Biochemist: The target is a helix-turn-helix transcriptional regulator from Burkholderiales, possibly just one domain of it. The binder is an antibody Fv, with heavy (HC) and light (LC) chains each numbered sequentially.

Target: MAGQPREALIKRQQLQELTQLGNTSIYDKLNPKSSYYDPSFPQRIYLSSRAVRWRLGDVLDWIESRPRLRDAVKGGVVQ

Starting design: VH: QVQLVQSGAEVKKPGASVKVSCETSGYTFTDYDLSWVRQAPGHGLEWMGWIDPEDGDTNYAQKLQGRVTMTTDTSTSTAYMELRSLRSDDTAVYYCARLMDILGVPEYWGQGTLVTVSS VL: DIQMTQSPSSVSASVGDRVTITCRASQGVGRDLAWFQHKPGKAPKLLIYAADKLQSGVPSRFSGSGSGTDFTLTISSLQPEDFATYYCQQVYSDSYTFGQGTRLEIK

Modelled complex:
Amino acid sequence: MAGQPREALIKRQQLQELTQLGNTSIYDKLNPKSSYYDPSFPQRIYLSSRAVRWRLGDVLDWIESRPRLRDAVKGGVVQ
Amino acid sequence: QVQLVQSGAEVKKPGASVKVSCETSGYTFTDYDLSWVRQAPGHGLEWMGWIDPEDGDTNYAQKLQGRVTMTTDTSTSTAYMELRSLRSDDTAVYYCARLMDILGVPEYWGQGTLVTVSS
Amino acid sequence: DIQMTQSPSSVSASVGDRVTITCRASQGVGRDLAWFQHKPGKAPKLLIYAADKLQSGVPSRFSGSGSGTDFTLTISSLQPEDFATYYCQQVYSDSYTFGQGTRLEIK
């Protein structure tokens, strides 16, 4: 993370490391049909029909925007 | 239709190497990670590692680190698993499997390749 | 590595019975848990992914539940073709470990 530019395209494994989210949680946050859908979650960038990456800067911005303790009382616990 | 077809059975002596192939069809080879899984007789399934054919990135099970190499050939849509310094407890059926995108779950499997290691 | 422990190690049951197999992870894996059926001489077959999602083509008598460390596979009405060994697998961490398996025998 340190030394990577915000424009870097990262794979799911690094996304998981940065966010502490499991694979199913990431999948559901991206799925509009899921009750766990999160439209604020960083969007996928396709290098091909299925080669998926995330822009590091978008992930870091999403992490920064997470509710803090006082705000989390309204939103519940993020898994 | 997604298919994974593996190379035939092998008989090896201890100390030798084996290279199992997994030829894929019915999808874009570089779009999905491939995993290798083995099962020794009388034992359960054991995860060996995965490879990303897009860039050759790999992740190996800790107990196999240093003895296993996974590679791909995009021109033939084929993955390879090489296991070196074979021991009798490497006798197993070896499977390749294609992983679901994002979820990482092995969805489509090869038919398996028996590798027998005996003196 | 995350250790996956299945229970029971084997079970013998009759056609029509309800069968429950459990899987416990040594640390939390969220919902990143899959169940497989494995018959001698055949490749493993995916039954359930993401803890509770039924794979296409798998009969609805199979279901999964759980999250975190405790997971369950249920066969609601056992059929003769369900004789097999069943494995759980976590796909949360890089090592993607399997449980040791549960052998299901049909009387």
């Amino acid at each position: 993370m340190a030394g990577q530019p915000r424009e870097a395209l990262i794979k799911r494994q690094q996304l998981q490391e940065l966010t502490q989210l499991g694979n199913t949680s990431i999948y559901d946050k991206l799925n509009p049909k899921s009750s766990y859908y999160d439209p604020s979650f960083p969007q996928r960038i396709y290098l091909s029909s299925r080669a998926v990456r995330w822009r590091l800067g978008d992930v870091l911005d999403w992490i920064e925007s997470r509710p803090r303790l006082r705000d989390a009382v309204k939103g519940g616990v993020v898994q | 239709q997604v298919q994974l077809v593996q190379s035939g059975a092998e008989v090896k002596k201890p100390g030798a190497s084996v290279k199992v192939s997994c030829e894929t069809s019915g999808y874009t080879f570089t779009d999905y990670d491939l995993s290798w899984v083995r099962q020794a007789p009388g034992h359960g399934l054991e995860w060996m590692g995965w490879i990303d054919p897009e860039d050759g990135d790999t992740n190996y099970a800790q107990k196999l680190q240093g003895r296993v190499t996974m590679t791909t050939d995009t021109s033939t849509s084929t993955a390879y698993m090489e296991l070196r310094s074979l021991r009798s407890d490497d006798t197993a059926v070896y499977y390749c499997a294609r992983l679901m995108d994002i979820l990482g779950v092995p969805e489509y499997w090869g038919q398996g390749t028996l590798v027998t290691v005996s003196s | 590595d995350i250790q996956m422990t299945q229970s029971p190690s084997s079970v013998s049951a009759s056609v029509g019975d309800r069968v429950t197999i459990t899987c416990r992870a040594s640390q939390g894996v969220g919902r990143d848990l899959a169940w497989f059926q494995h018959k001698p001489g055949k490749a493993p077959k995916l039954l359930i992914y993401a803890a509770d999602k039924l794979q296409s083509g798998v009969p609805s008598r199979f279901s999964g539940s759980g999250s975190g460390t405790d997971f369950t596979l249920t066969i609601s009405s056992l059929q003769p073709e369900d004789f097999a060994t069943y494995y759980c697998q976590q796909v949360y961490s890089d090592s993607y470990t399997f449980g040791q398996g549960t052998r299901l025998e049909i009387k």

Where is the site?

Structural biologist: It spans helical residues, including R12, Q13, Q16 and N23 to D28, and loop residues such as K11, G22, R44, R50 and R53. All the structures and binding effects we discuss are computed, and none is measured.

Biochemist: What happens with D to E at HC position 101?

Structural biologist: It is predicted to be tolerated. In CDR-H3, aspartate only grazes target R50 and V52. The longer glutamate forms a salt bridge with R50 and touches V52, while HC I102 gains contact with target W54. These additions bring no clear benefit, so D101 stays.

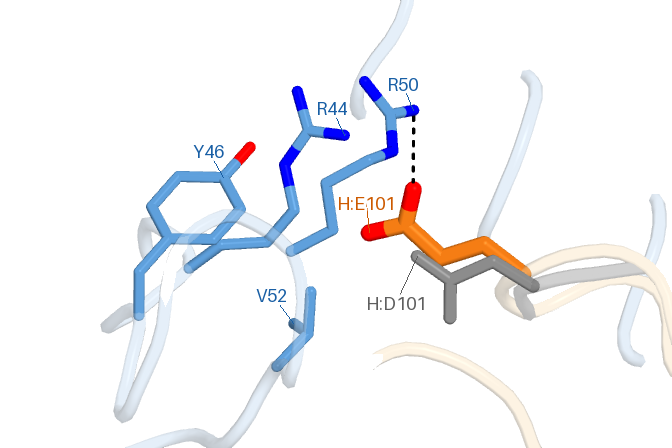
HC D to E at position 101 near target R44, Y46, R50 and V52, with the old side chain gray, the new one orange and target residues blue. Each close-up shows one of several predicted models, with close polar atoms joined by dashes; some don't hold up in repeat predictions, and the text doesn't count them.

Biochemist: And D to Y at LC position 32?

Structural biologist: The modelled interaction gets far weaker. This CDR-L1 aspartate sits against target G22 and N23, hydrogen bonding to the backbone of N23 and T24 and to the T24 side chain. Tyrosine yields no reliable model of the complex, perhaps because a bulky ring cannot replace a compact acceptor there.

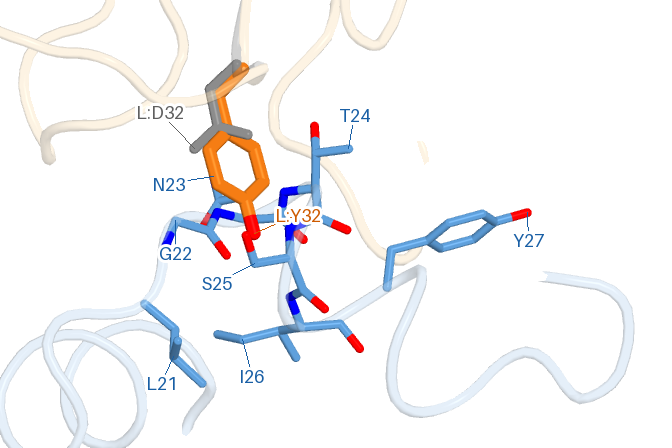
LC D to Y at position 32, overlaid on the earlier pose, beside target G22, N23 and T24.

Biochemist: What about V to I at LC position 91?

Structural biologist: That design ranks worse. Both residues make the same backbone hydrogen bond from CDR-L3 to target N23, so the contacts don't explain the loss. Valine stays.

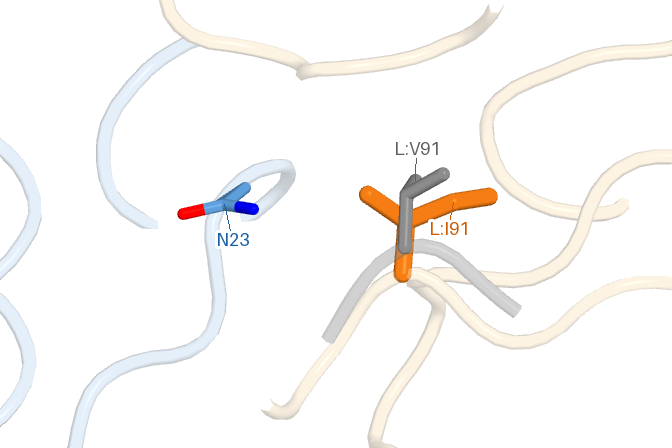
LC V to I at position 91 beside target N23.

Biochemist: Suppose we combine I to L at HC position 102 with Y to S at LC position 92?

Structural biologist: Predicted binding is essentially unchanged. HC I102 lies against target R12, I26 and Y27, with a backbone hydrogen bond to R12; leucine instead meets Y27, R44 and W54. LC Y92 touches target G22 and has a backbone hydrogen bond to Q16, which serine merely brushes. HC W50 also loses target Q13. Gains and losses may cancel, and neither mutation is kept.

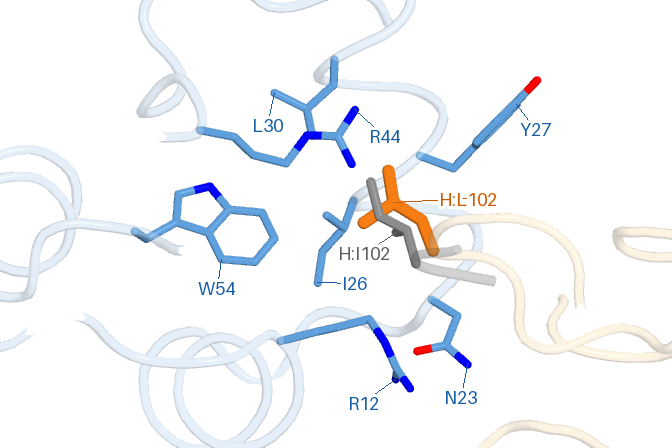
HC I to L at position 102 among target R12, I26, Y27, R44 and W54.

Biochemist: How does F to L at HC position 29 fare?

Structural biologist: It ranks about the same. Neither side chain at this CDR-H1 position makes lasting contact with the target, which fits a neutral result. We still have the starting design.

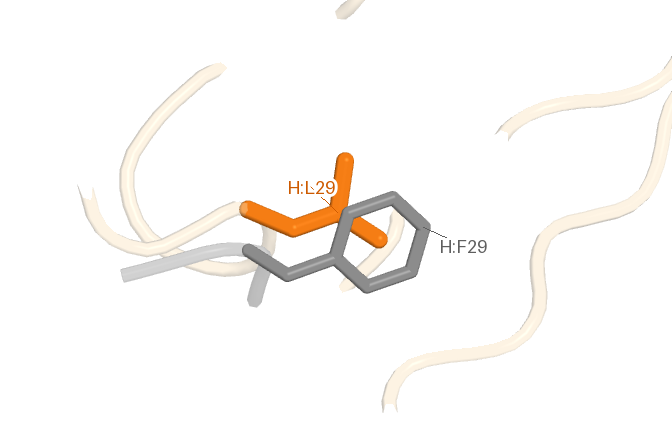
HC F to L at position 29, with no target residue close enough to draw.

Biochemist: And Y to V at HC position 32, together with D to E at LC position 32?

Structural biologist: The pair is predicted to be severely damaging. HC Y32 normally rests against target R50 and hydrogen bonds to it, while LC D32 holds the G22 to T24 stretch. The mutant has no trustworthy pose, and either mutation could be responsible.

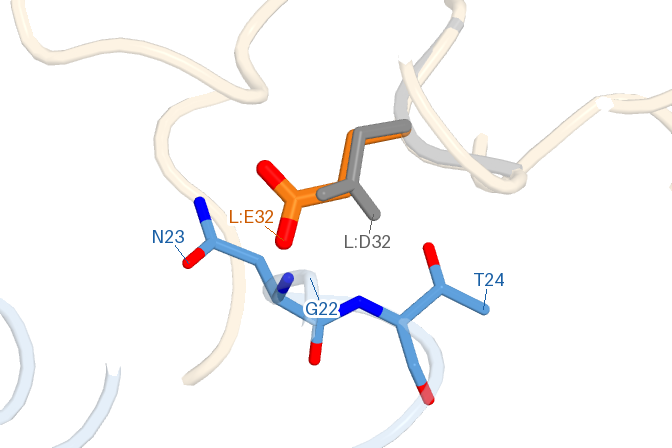
LC D to E at position 32, overlaid on the earlier pose, beside target G22, N23 and T24.

Biochemist: What does D to Y at HC position 31 do?

Structural biologist: Predicted binding is improved. The CDR-H1 aspartate hydrogen bonds to target S48 and S49 and touches R50. Tyrosine gives up those bonds but still lies against R50. An aromatic ring often suits arginine's flat, charged end, which may explain the gain. This becomes the working design.

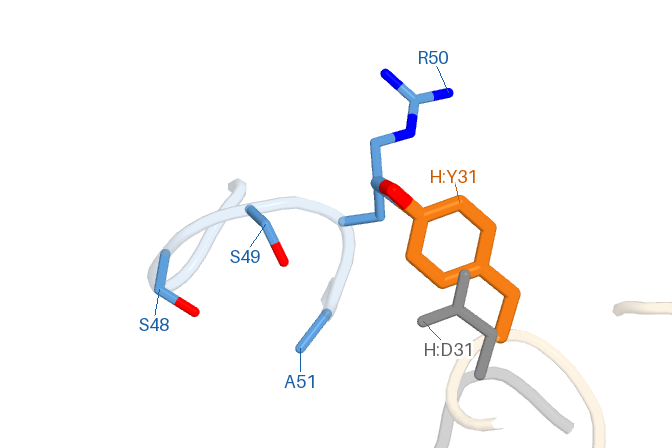
HC D to Y at position 31 near target S48, S49, R50 and A51.

Biochemist: What about D to Q at LC position 32?

Structural biologist: It ranks far worse than the working design. Aspartate's hydrogen bonds to target N23 and T24 give way to an uncertain pose. Tyrosine, glutamine and the paired glutamate all accompany large predicted losses, suggesting that this spot needs aspartate's short reach, and perhaps its charge.

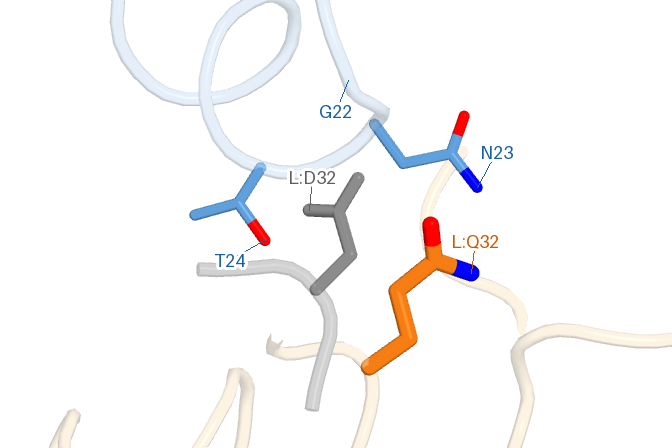
LC D to Q at position 32 beside target G22, N23 and T24.

Biochemist: How about T to D at HC position 30 with Y to H at LC position 92?

Structural biologist: The modelled interaction gets stronger. HC T30 has no persistent target contact, whereas aspartate reaches target R50 and forms a salt bridge. LC H92 keeps tyrosine's backbone hydrogen bond to target Q16 but loses G22. The new charge pair is a plausible cause, though neither mutation is assessed alone. Both join the working design.

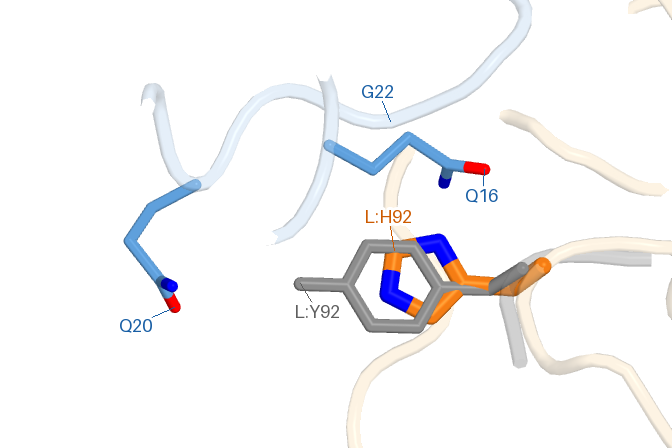
LC Y to H at position 92 near target Q16, Q20 and G22.

Biochemist: And D to R at HC position 52, plus L to M at HC position 103?

Structural biologist: Predicted binding is sharply reduced, and the complex cannot be modelled with confidence. In the working design, D52 in CDR-H2 forms a salt bridge with target K11, and L103 in CDR-H3 rests on target T24 and Y27. Arginine could repel the lysine, but methionine may contribute too.

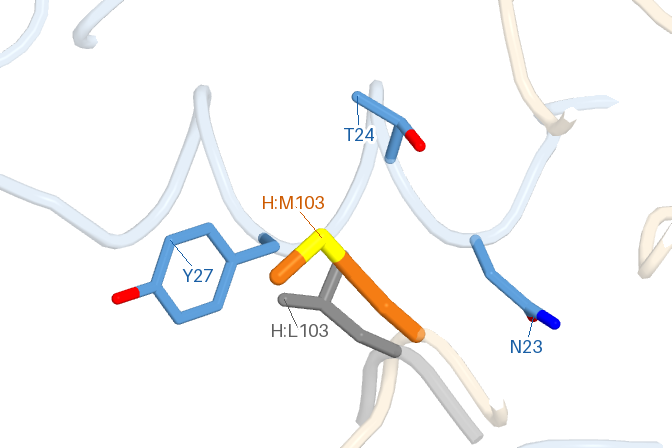
HC L to M at position 103 near target N23, T24 and Y27.

Biochemist: What about D to Y at HC position 52, on its own?

Structural biologist: This design ranks worse. Tyrosine still touches target K11 but cannot make the salt bridge. Together with the arginine pair, that suggests a negative charge is preferred here, and D52 stays.

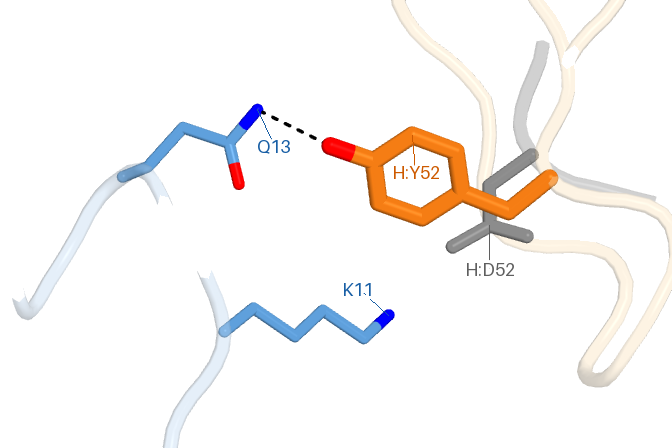
HC D to Y at position 52 near target K11 and Q13.

Biochemist: And L to W at HC position 103?

Structural biologist: It is predicted to be highly damaging. Leucine fits against target T24 and Y27, while tryptophan leaves no dependable pose. Both are hydrophobic, so size or shape is the likelier problem.

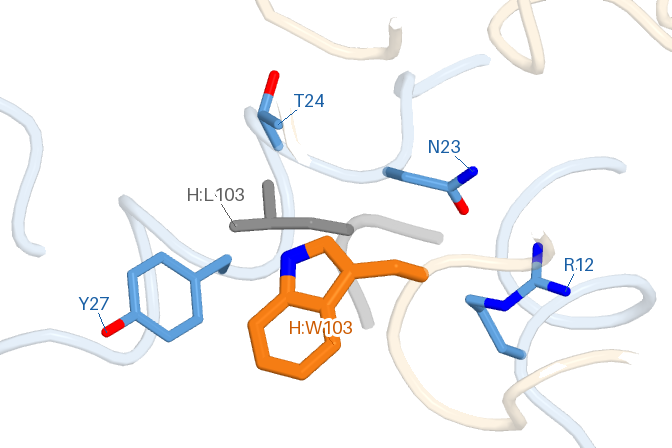
HC L to W at position 103 near target R12, N23, T24 and Y27.

Biochemist: What comes of D to L at HC position 55?

Structural biologist: The modelled interaction gets much weaker. This CDR-H2 aspartate also forms a salt bridge with target K11. Leucine touches K11 and R53 but offers neither a countercharge, probably a poor trade on such a basic patch. Aspartate stays.

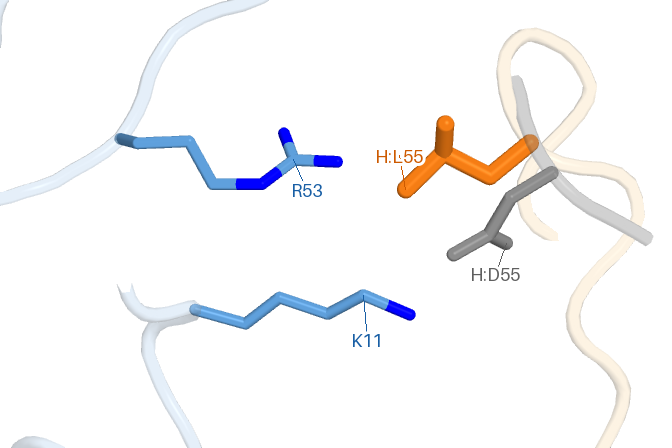
HC D to L at position 55 beside target K11 and R53.

Biochemist: How does G to Q at HC position 104 do?

Structural biologist: It is predicted to be advantageous. The CDR-H3 glycine has no steady target contact, while glutamine lies against target R12. HC I102 loses its contact and backbone hydrogen bond with R12, and LC R31 gains target Y36. The benefit may therefore reflect a wider adjustment as well as the new side chain. Q104 enters the working design.

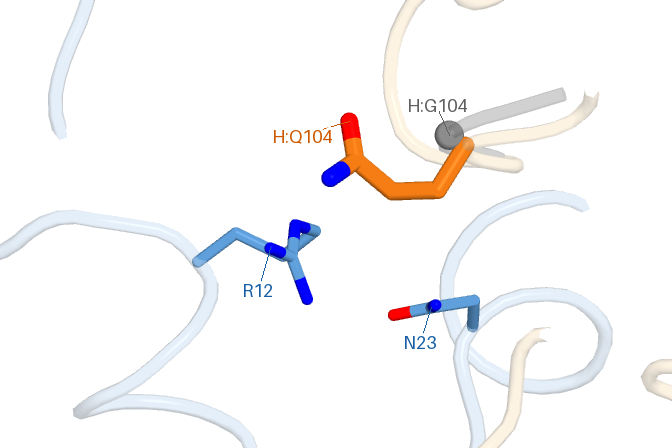
HC G to Q at position 104 near target R12 and N23.

Biochemist: What about I to T at HC position 102?

Structural biologist: Predicted binding is reduced. Isoleucine now touches target I26, Y27 and R44; threonine keeps I26 and Y27 but loses R44. A smaller, more polar residue probably covers this largely hydrophobic patch less well, whereas leucine appears tolerable in the earlier pair. We keep isoleucine.

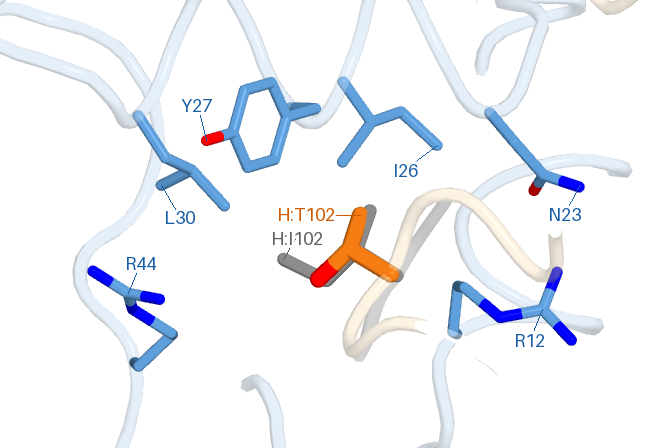
HC I to T at position 102 near target I26, Y27 and R44.

Biochemist: And D to E at LC position 94?

Structural biologist: It is predicted to be tolerated, with no clear gain. The CDR-L3 aspartate makes no regular target contact, while glutamate reaches target Q13 and hydrogen bonds to it. That bond may be worth little more than one to water, and the mutation isn't kept.

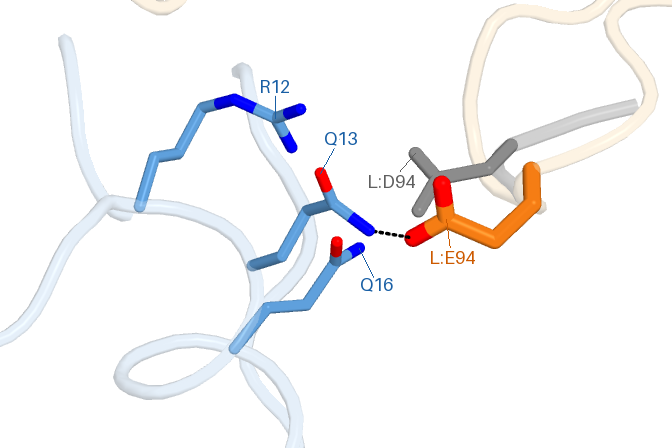
LC D to E at position 94 near target R12, Q13 and Q16.

Biochemist: What of Q to L at HC position 104 with D to Q at LC position 94?

Structural biologist: The combination ranks worse. Leucine touches target R12 as glutamine does, and LC Q94 adds contact with target Q13. Losing a polar group beside R12 or a negative charge at LC position 94 could matter, but the contacts don't settle it. Neither is adopted.

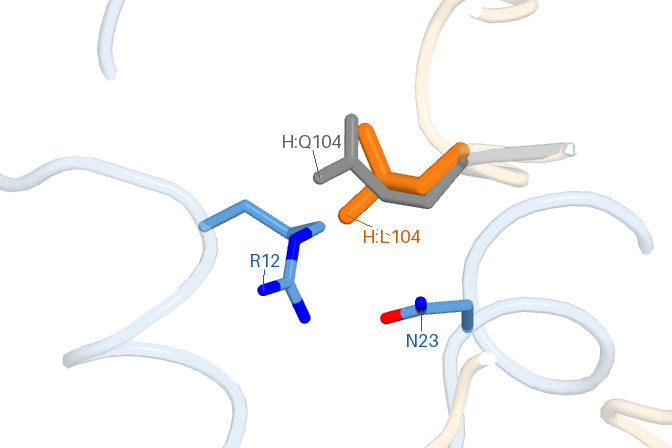
HC Q to L at position 104 near target R12 and N23.

Biochemist: Which design comes out best overall?

Structural biologist: The one carrying T to D at HC position 30, D to Y at HC position 31, G to Q at HC position 104 and Y to H at LC position 92. It ranks far better than the start, with a confidently predicted interface.

Final design: VH: QVQLVQSGAEVKKPGASVKVSCETSGYTFDYYDLSWVRQAPGHGLEWMGWIDPEDGDTNYAQKLQGRVTMTTDTSTSTAYMELRSLRSDDTAVYYCARLMDILQVPEYWGQGTLVTVSS VL: DIQMTQSPSSVSASVGDRVTITCRASQGVGRDLAWFQHKPGKAPKLLIYAADKLQSGVPSRFSGSGSGTDFTLTISSLQPEDFATYYCQQVHSDSYTFGQGTRLEIK

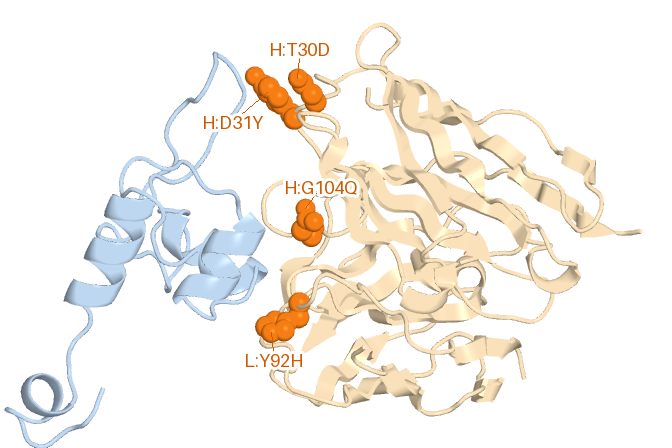
The whole final complex, with the target pale blue, the binder pale orange and side chains that differ from the start as orange spheres.

Biochemist: So what does this target want from a binder?

Structural biologist: The predictions favor acidic residues facing its basic loops. HC D52, D55 and D57 pair with target K11, and in the final model HC E54 pairs with R53 and HC D101 with R44. They favor the short LC D32 at target G22 to T24, supported by LC R31 bridging to D28 and LC V91 bonding to N23.

Medium-sized hydrophobic residues, HC I102 and L103, suit the surface around target Y27. Tyrosine is favored at HC position 31 against R50, and glutamine at HC position 104 against R12. HC D30 and LC H92 are supported only as a pair, and neither keeps a steady contact in the final model.

The predictions argue against lengthening LC D32 or enlarging LC V91, removing the negative charge at HC position 52 or 55, and putting threonine at HC position 102 or tryptophan at HC position 103. An added contact alone, as with glutamate at HC position 101 or LC position 94, need not improve predicted binding.